Redesigning a nanobody against phosphomevalonate dehydratase

The target is the small subunit of an archaeal phosphomevalonate dehydratase: MKGRMINQGKVRAEAIVSREPLGFYGGVNAKTGIVIEKGHELEGKCVTGKVLVFPCGKGSTVGSYVIYGLAKNGVGPAAIINRETETIVATGVILADVPCVDGINIDVINTGDMLEIDAQAGRVDKIKTCILTRRVEQSSSQH

The starting nanobody, numbered sequentially along its chain: DVQLQASGGGSVQAGGSLRLSCVASQNISSFILMGWYRQVPGSQRERVALILDDITFYAGSVEGRFTISRDNAKNSIYLQMNNLKPEDSAVYYCRAFNNGNYWGQGTQVTVSS

In silico complex, binder last:
């Protein structure tokens, strides 16, 4: 998949996906990485070390500093992928030095998918784990 | 339509100082965020210093040695680099963000032992 670089970086990590917008100020705890917005589909889930996938941000301009705080506390996402990265999220990922790509069709990404991201290239790929490929690798180790 | 012109690079011995300048083609108060990045061949550009309104942010490796500043009247941001080390040698790029990313051309900084 190809999109627009918001902030550079390369990462391979598991996706956590929200189909609804995510707000950071009051919606994500900067000390724990846990989504705390009541009624949000990710409520109670931890974003730490995941590729956090959601359509767009919402809420207060303070959300940029929450994204920065997540990274400083070591509990932030490994990357952010959006359909459209709005200004608050964009500022936050630049401050936090978090890889970020937008213009992505997030509908084809599911929670648990392994993603490979090269944000400089605007590239987001799903890594398919083929059962046959894994069995071949295991068989090779039997040599 | 947005142009950023970086300058002030050069060669200096370790412990020396340089000042980088970045001049924008439009009023820099229209940008949400501006800053400096650096790149060595074969690596990604890395964040050096950012300025958001009055708040400054630094990479740990340059904190206390580098100072970012802005002058809205001159449409410029600056990077004062003191106590330079050989590991600071890189091409330095200025960045501006406002609904899109804008990059200047690089200016080479070379610090010799």
């Amino acid at each position: 998949m190809k999109g627009r670089m918001i902030n550079q970086g390369k990462v391979r990590a598991e996706a956590i996906v929200s189909r609804e917008p995510l707000g950071f100020y009051g919606g994500v705890n900067a000390k724990t990485g846990i989504v705390i917005e009541k009624g949000h589909e990710l409520e109670g889930k931890c974003v730490t070390g995941k590729v956090l996938v959601f359509p767009c941000g919402k809420g207060s301009t303070v959300g940029s500093y929450v994204i920065y705080g997540l990274a400083k506390n070591g509990v932030g996402p490994a990357a952010i992928i959006n359909r459209e990265t709005e200004t608050i999220v964009a500022t936050g990922v630049i401050l936090a030095d978090v890889p970020c790509v937008d213009g992505i069709n997030i509908d084809v990404i599911n929670t648990g998918d392994m993603l490979e991201i090269d944000a400089q290239a605007g590239r987001v790929d799903k890594i398919k784990t083929c059962i046959l490929t894994r069995r071949v690798e295991q068989s090779s180790s039997q040599h | 339509d947005v142009q950023l012109q970086a300058s002030g690079g050069g060669s200096v011995q370790a412990g020396g100082s340089l000042r980088l300048s970045c001049v924008a083609s439009q009023n820099i108060s229209s940008f949400i965020l501006m800053g400096w990045y650096r790149q060595v061949p074969g690596s990604q550009r890395e964040r050096v210093a950012l300025i958001l309104d009055d708040i400054t942010f630094y990479a740990g490796s340059v904190e206390g040695r580098f100072t970012i500043s802005r002058d809205n009247a001159k449409n410029s941001i600056y990077l004062q680099m003191n106590n330079l080390k050989p590991e600071d040698s890189a091409v330095y790029y200025c960045r501006a963000f406002n609904n899109g990313n804008y990059w200047g051309q690089g200016t080479q900084v070379t610090v010799s032992s």

All structures and outcomes here are computed, with each change judged from a predicted interface and nothing measured.

1. Is a binder with asparagine in place of Ile55, phenylalanine in place of Arg95 and glycine in place of Asn99 a gain, a loss or neutral for binding? Prediction: a large gain over the start. In CDR2, Asn55 hydrogen bonds to target Tyr65, where isoleucine packed. In CDR3, Phe95 gives up arginine's hydrogen bonds to target Ile6 and Asn7 but still packs on Ile94, a natural partner for a nonpolar ring. Gly99's backbone bonds to target Arg4. No single replacement can take the credit, and all three carry forward into the reference, our best design so far.

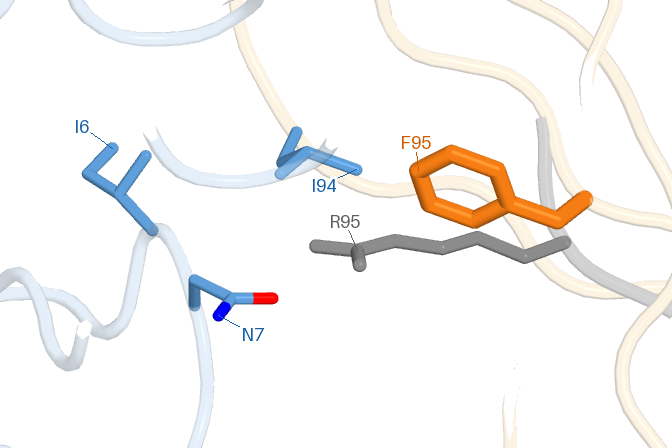
Phenylalanine (orange) in place of Arg95 (gray), with target Ile6, Asn7 and Ile94 (blue). Only one of the repeated predictions is pictured each time, with dashes for its possible hydrogen bonds; the description keeps to bonds found in a majority of the models.

2. With leucine in place of Phe57 and methionine in place of Gly100, does the binder hold on any differently? Prediction: yes, it holds far less well than the reference. Phe57 in CDR2 lies against target Tyr65, Tyr68 and Leu95, whereas leucine reaches only Tyr68. Position 100 hardly grazes target Arg4 either way. Lost packing may be responsible, though methionine could also disturb a loop that needs glycine's flexibility.

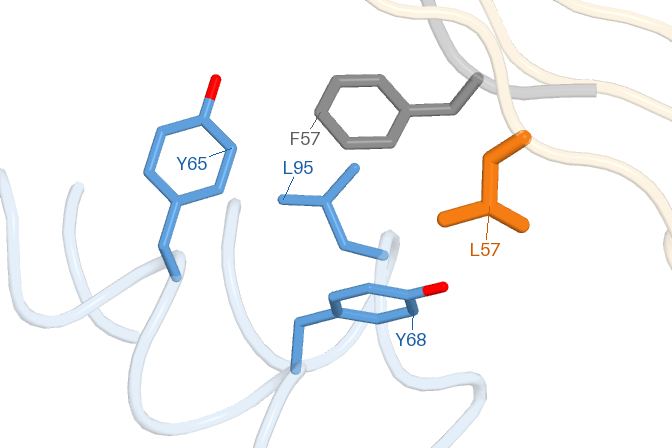
Leucine in place of Phe57, with target Tyr65, Tyr68 and Leu95.

3. What happens to affinity with proline in place of Phe97? Prediction: it falls sharply. Phe97 in CDR3 rests on Ala90 and Ile94 in a target helix, and the mutant cannot be placed on the target with confidence. Proline removes the aromatic ring and constrains the backbone, either of which could matter.

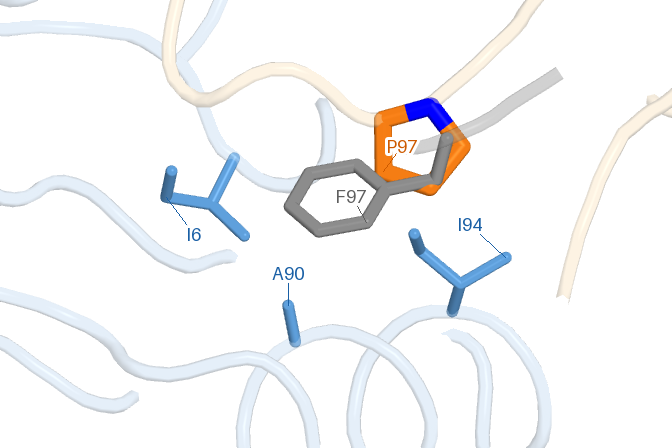
Proline in place of Phe97, with target Ile6, Ala90 and Ile94.

4. Does the mutant with glutamate in place of Leu52, alanine in place of Asn55 and tyrosine in place of Phe57 beat the reference? Prediction: no, it is a much poorer binder. Glu52 hydrogen bonds to target Tyr65 but loses leucine's packing on Thr91. Ala55 makes no lasting contact, and Tyr57 keeps target Tyr68 and Leu95 but leaves Tyr65. The new bond apparently cannot repay these combined CDR2 losses.

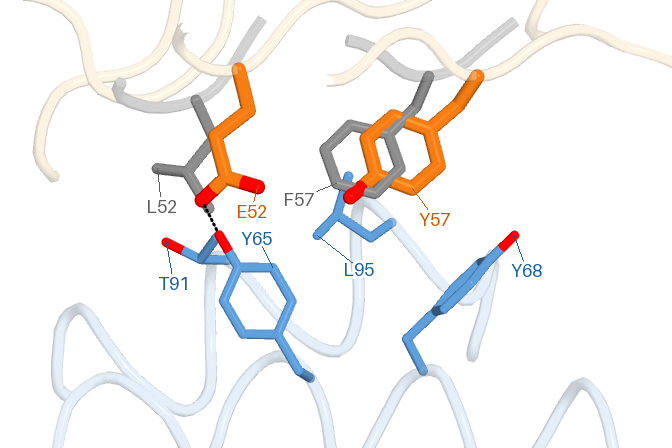
Tyrosine in place of Phe57 and glutamate in place of Leu52, with target Tyr65, Tyr68, Thr91 and Leu95.

5. How would you characterise the effect of proline in place of Leu52? Prediction: strongly unfavourable for binding. Leucine spans target Tyr65 and Thr91, while proline touches Leu95 instead. This lone replacement suggests that the position needs leucine's nonpolar reach, although proline may also distort CDR2.

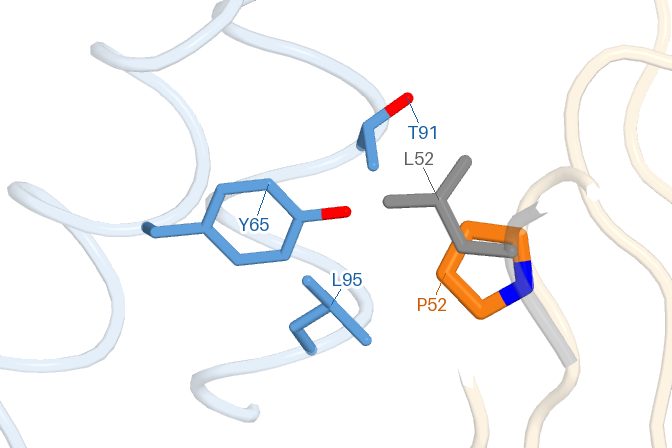
Proline in place of Leu52, with target Tyr65, Thr91 and Leu95.

6. If the reference acquires glutamate in place of Asn55 and tyrosine in place of Phe95, which way does binding move? Prediction: probably nowhere. Glu55 packs on target Tyr65 instead of hydrogen bonding to it, and Tyr95 meets target Ile94 as phenylalanine does. Framework Arg47 gains a salt bridge to target Asp97. Either ring seems to serve at 95, unless opposing effects cancel. The reference stays.

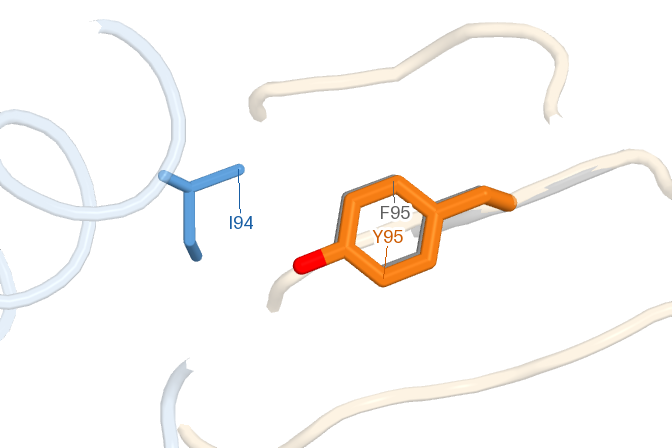
Tyrosine in place of Phe95, with target Ile94.

7. Gain, loss or neutral: glutamate in place of Leu50 with phenylalanine in place of Leu52? Prediction: a large loss of binding. In the reference, Leu50 covers target Ile94 and Leu95, and Leu52 meets Tyr65 and Thr91. The mutant has no reliable bound position. Burying a charge against hydrocarbon is costly, and a larger ring may crowd the site, but we cannot separate the two.

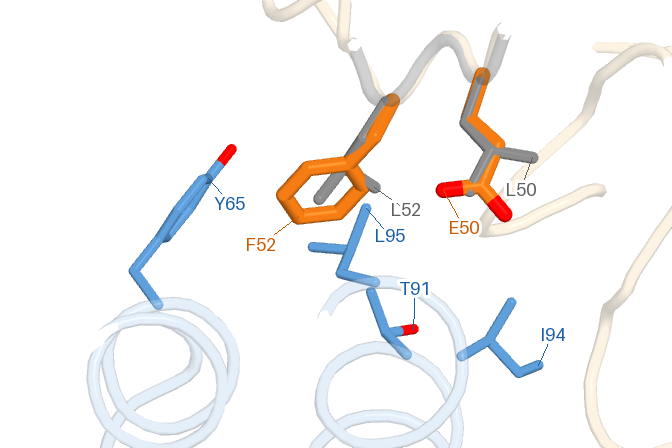
Phenylalanine in place of Leu52 and glutamate in place of Leu50, overlaid on the reference pose, with target Tyr65, Thr91, Ile94 and Leu95.

8. Does the grip change with tyrosine in place of Asn55, tyrosine in place of Phe97 and threonine in place of Asn101? Prediction: not really. Tyr55 trades the hydrogen bond to target Tyr65 for packing, and Tyr97 adds target Thr87 to Ala90 and Ile94. Thr101 loses asparagine's bonds to the backbone of target Met5 and Ile6, while binder Phe31 picks up target Thr61 and Thr91. New packing may offset lost bonds, and the reference stands.

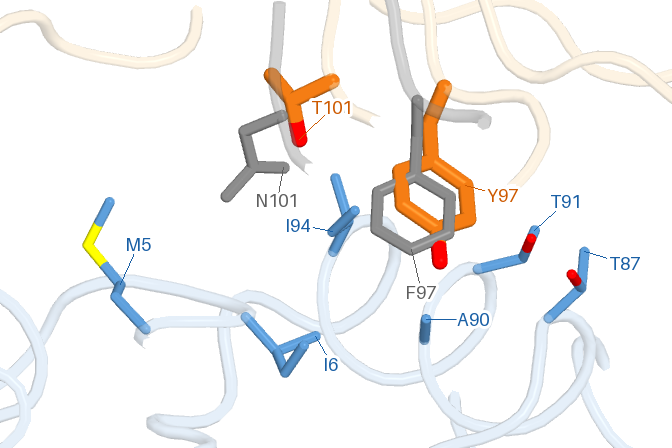
Tyrosine in place of Phe97 and threonine in place of Asn101, with target Met5, Ile6, Thr87, Ala90, Thr91 and Ile94.

9. How does affinity respond to glutamine in place of Ile32? Prediction: it holds about steady, so isoleucine stays. Both side chains pack on target Thr87, suggesting that this CDR1 position tolerates a polar group. Hydrogen bonds from binder Arg47 to the target's Ile94 backbone and from Gly99 to target Arg4 disappear at little apparent cost.

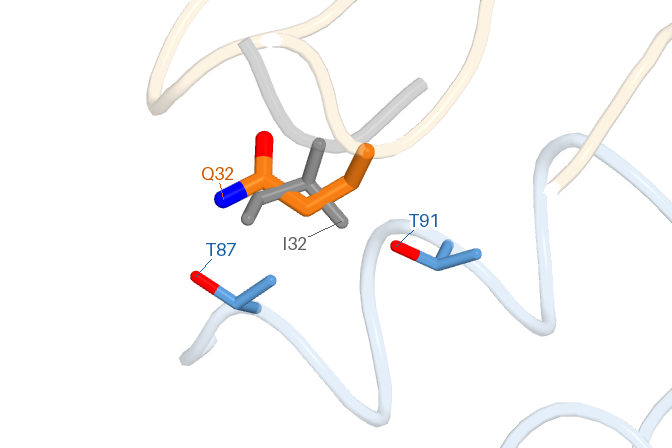
Glutamine in place of Ile32, with target Thr87 and Thr91.

10. Is the version with aspartate in place of Leu33 a better binder than the reference? Prediction: no, a far poorer one. Leu33, also in CDR1, sits on target Thr91 and Ile94, and with aspartate no convincing complex emerges. A short, charged side chain probably pays to shed its water and gets little back from this largely nonpolar surface.

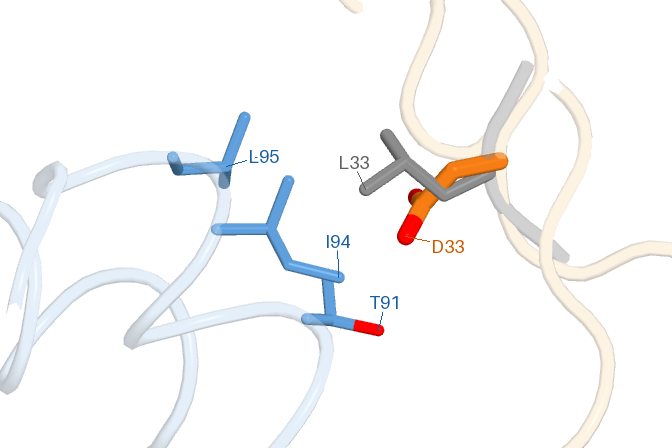
Aspartate in place of Leu33, overlaid on the reference pose, with target Thr91, Ile94 and Leu95.

11. What is the effect of serine in place of Leu52 with tyrosine in place of Gly100? Prediction: unfavourable, as binding suffers. Serine only brushes target Tyr65 and loses Thr91, while Tyr100, like glycine, scarcely reaches target Arg4. Lost packing at 52 would fit the earlier mutants there, though tyrosine may share the blame.

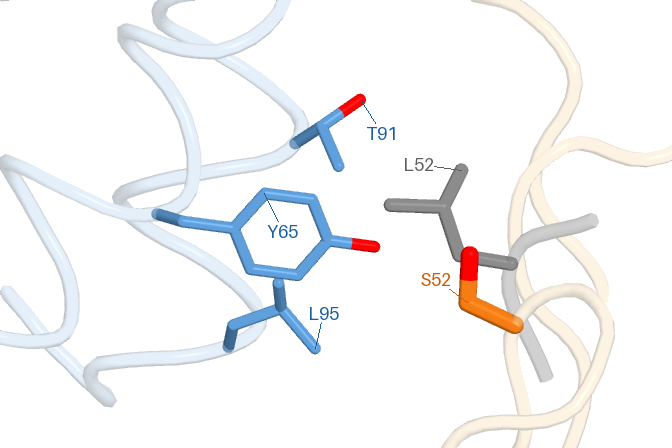
Serine in place of Leu52, with target Tyr65, Thr91 and Leu95.

12. Given isoleucine in place of Thr56 and serine in place of Asn101, where does binding go? Prediction: upward, most likely. Neither residue at 56 makes steady contact with the target. Ser101 surrenders the bonds to the backbone of target Met5 and Ile6 and just grazes Ile94, while binder Ile32 gains packing on target Thr91. These contacts do not readily explain the improvement. Both replacements enter the reference.

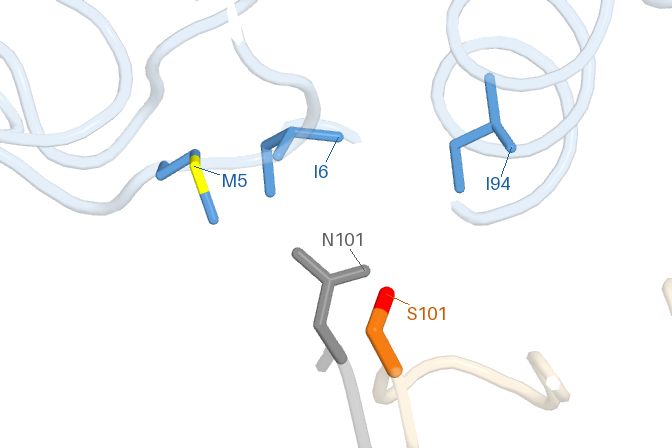
Serine in place of Asn101, with target Met5, Ile6 and Ile94.

13. Would you label glycine in place of Leu33 with isoleucine in place of Asn55 a gain, a loss or neutral? Prediction: a heavy loss of binding, with no dependable pose. Glycine has no side chain to cover target Thr91 and Ile94, and isoleucine cannot repeat asparagine's hydrogen bond to Tyr65. Since the starting design docks with Ile55, position 33 is the likelier cause, though this pair cannot prove it.

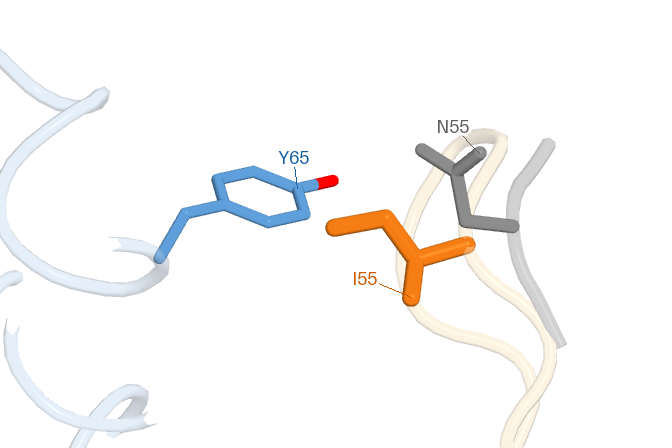
Isoleucine in place of Asn55, overlaid on the reference pose, with target Tyr65.

14. With asparagine in place of Phe57, is the hold any different? Prediction: yes, it holds on better. Asn57 keeps target Tyr68, gives up packing on Tyr65 and Leu95, and hydrogen bonds to the Leu95 backbone. Binder Arg47 leaves that backbone and forms a salt bridge with target Asp97, while binder Asp53 shifts from bonding with Tyr65 to packing on it. Leucine in mutant 2 also loses packing but cannot offer such a side-chain bond, so the amide may make the difference. Asn57 joins the reference.

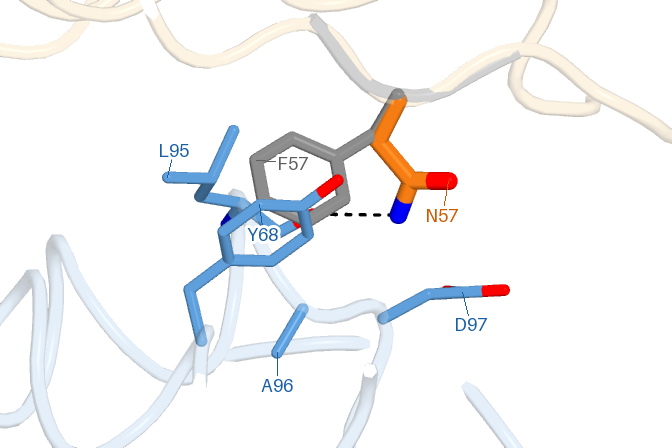
Asparagine in place of Phe57, the earlier binder overlaid on the new pose, with target Tyr68, Leu95, Ala96 and Asp97.

15. What becomes of affinity with serine in place of Gly99? Prediction: it falls. Both residues only skim target Thr87, so contacts offer no explanation. Perhaps CDR3 benefits from the backbone angles that glycine adopts easily.

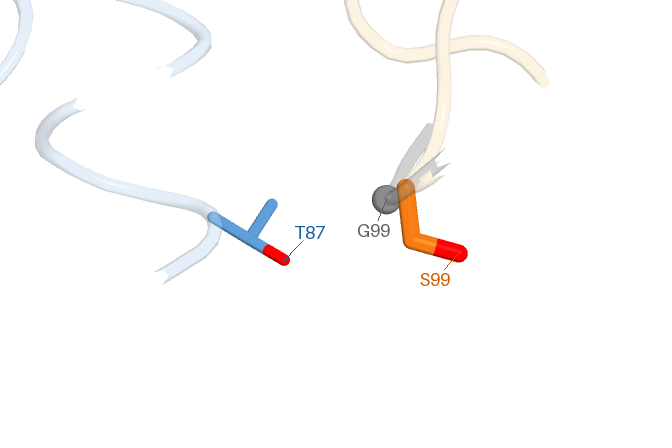
Serine in place of Gly99, with target Thr87.

16. Do isoleucine in place of Leu33, glutamine in place of Asn57 and arginine in place of Gly99 make a better binder? Prediction: no, a much poorer one. Ile33 keeps target Thr91 and Ile94 but loses Leu95. The longer Gln57 stays on target Tyr68 without the bond to Leu95's backbone, and Arg99 hardly meets Thr87. Binder Leu50 also loses target Ile94 and Leu95, and Leu52 loses Thr91. Together, the replacements seem to loosen the nonpolar core.

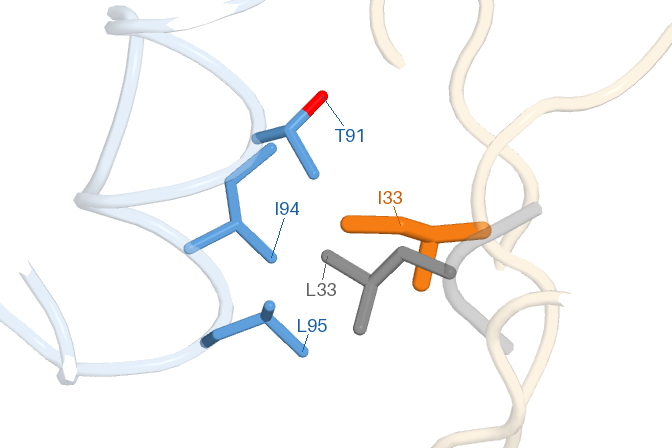
Isoleucine in place of Leu33, with target Thr91, Ile94 and Leu95.

17. How would you describe the effect of tyrosine in place of Phe97 alone? Prediction: neutral, with binding essentially unaltered. Both rings pack on target Ala90, Thr91 and Ile94, so the hydroxyl appears to add little. Phenylalanine stays.

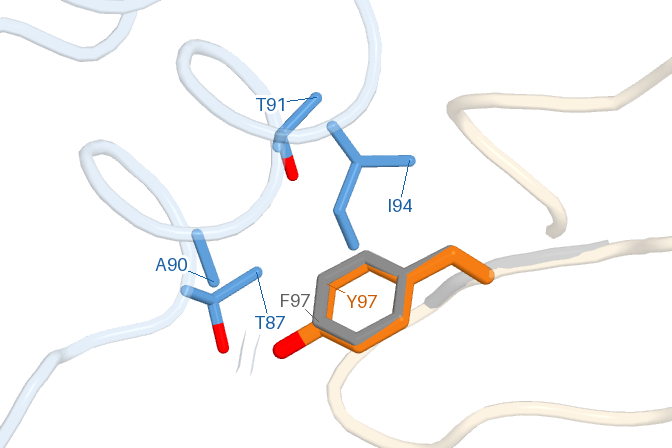
Tyrosine in place of Phe97, with target Thr87, Ala90, Thr91 and Ile94.

The best design overall is mutant 14, carrying Asn55, Ile56, Asn57, Phe95, Gly99 and Ser101. It has a confidently modelled interface and is predicted to bind far better than the start: DVQLQASGGGSVQAGGSLRLSCVASQNISSFILMGWYRQVPGSQRERVALILDDNINYAGSVEGRFTISRDNAKNSIYLQMNNLKPEDSAVYYCFAFNGGSYWGQGTQVTVSS

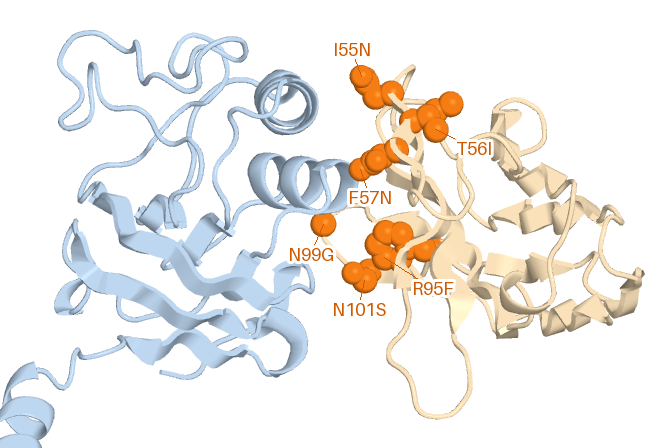
The final complex, with the target pale blue, the binder pale orange and side chains that differ from the start as orange spheres.

What does this target want? The predictions favour nonpolar cover for its helical patch of Ala90, Thr91, Ile94 and Leu95. The binder supplies this with leucines at 33, 50 and 52 and aromatic rings at 95 and 97, where tyrosine appears about as good as phenylalanine.

Around that core, they favour asparagine at binder position 57, lying against target Tyr68 and bonding to the Leu95 backbone, and glycine at 99. In the final model, the binder's framework adds Arg47's salt bridge to target Asp97 and Arg45's backbone bond to target Gln8. Binder positions 32 and 55 look more forgiving, and hydrogen bonds from CDR3 to target Met5, Ile6 and Asn7 seem dispensable.

The predictions argue against proline at binder positions 52 or 97, aspartate at 33 and serine at 99. More tentatively, since the other evidence comes from combined replacements, they discourage shrinking any of the three leucines or putting a charge in their place.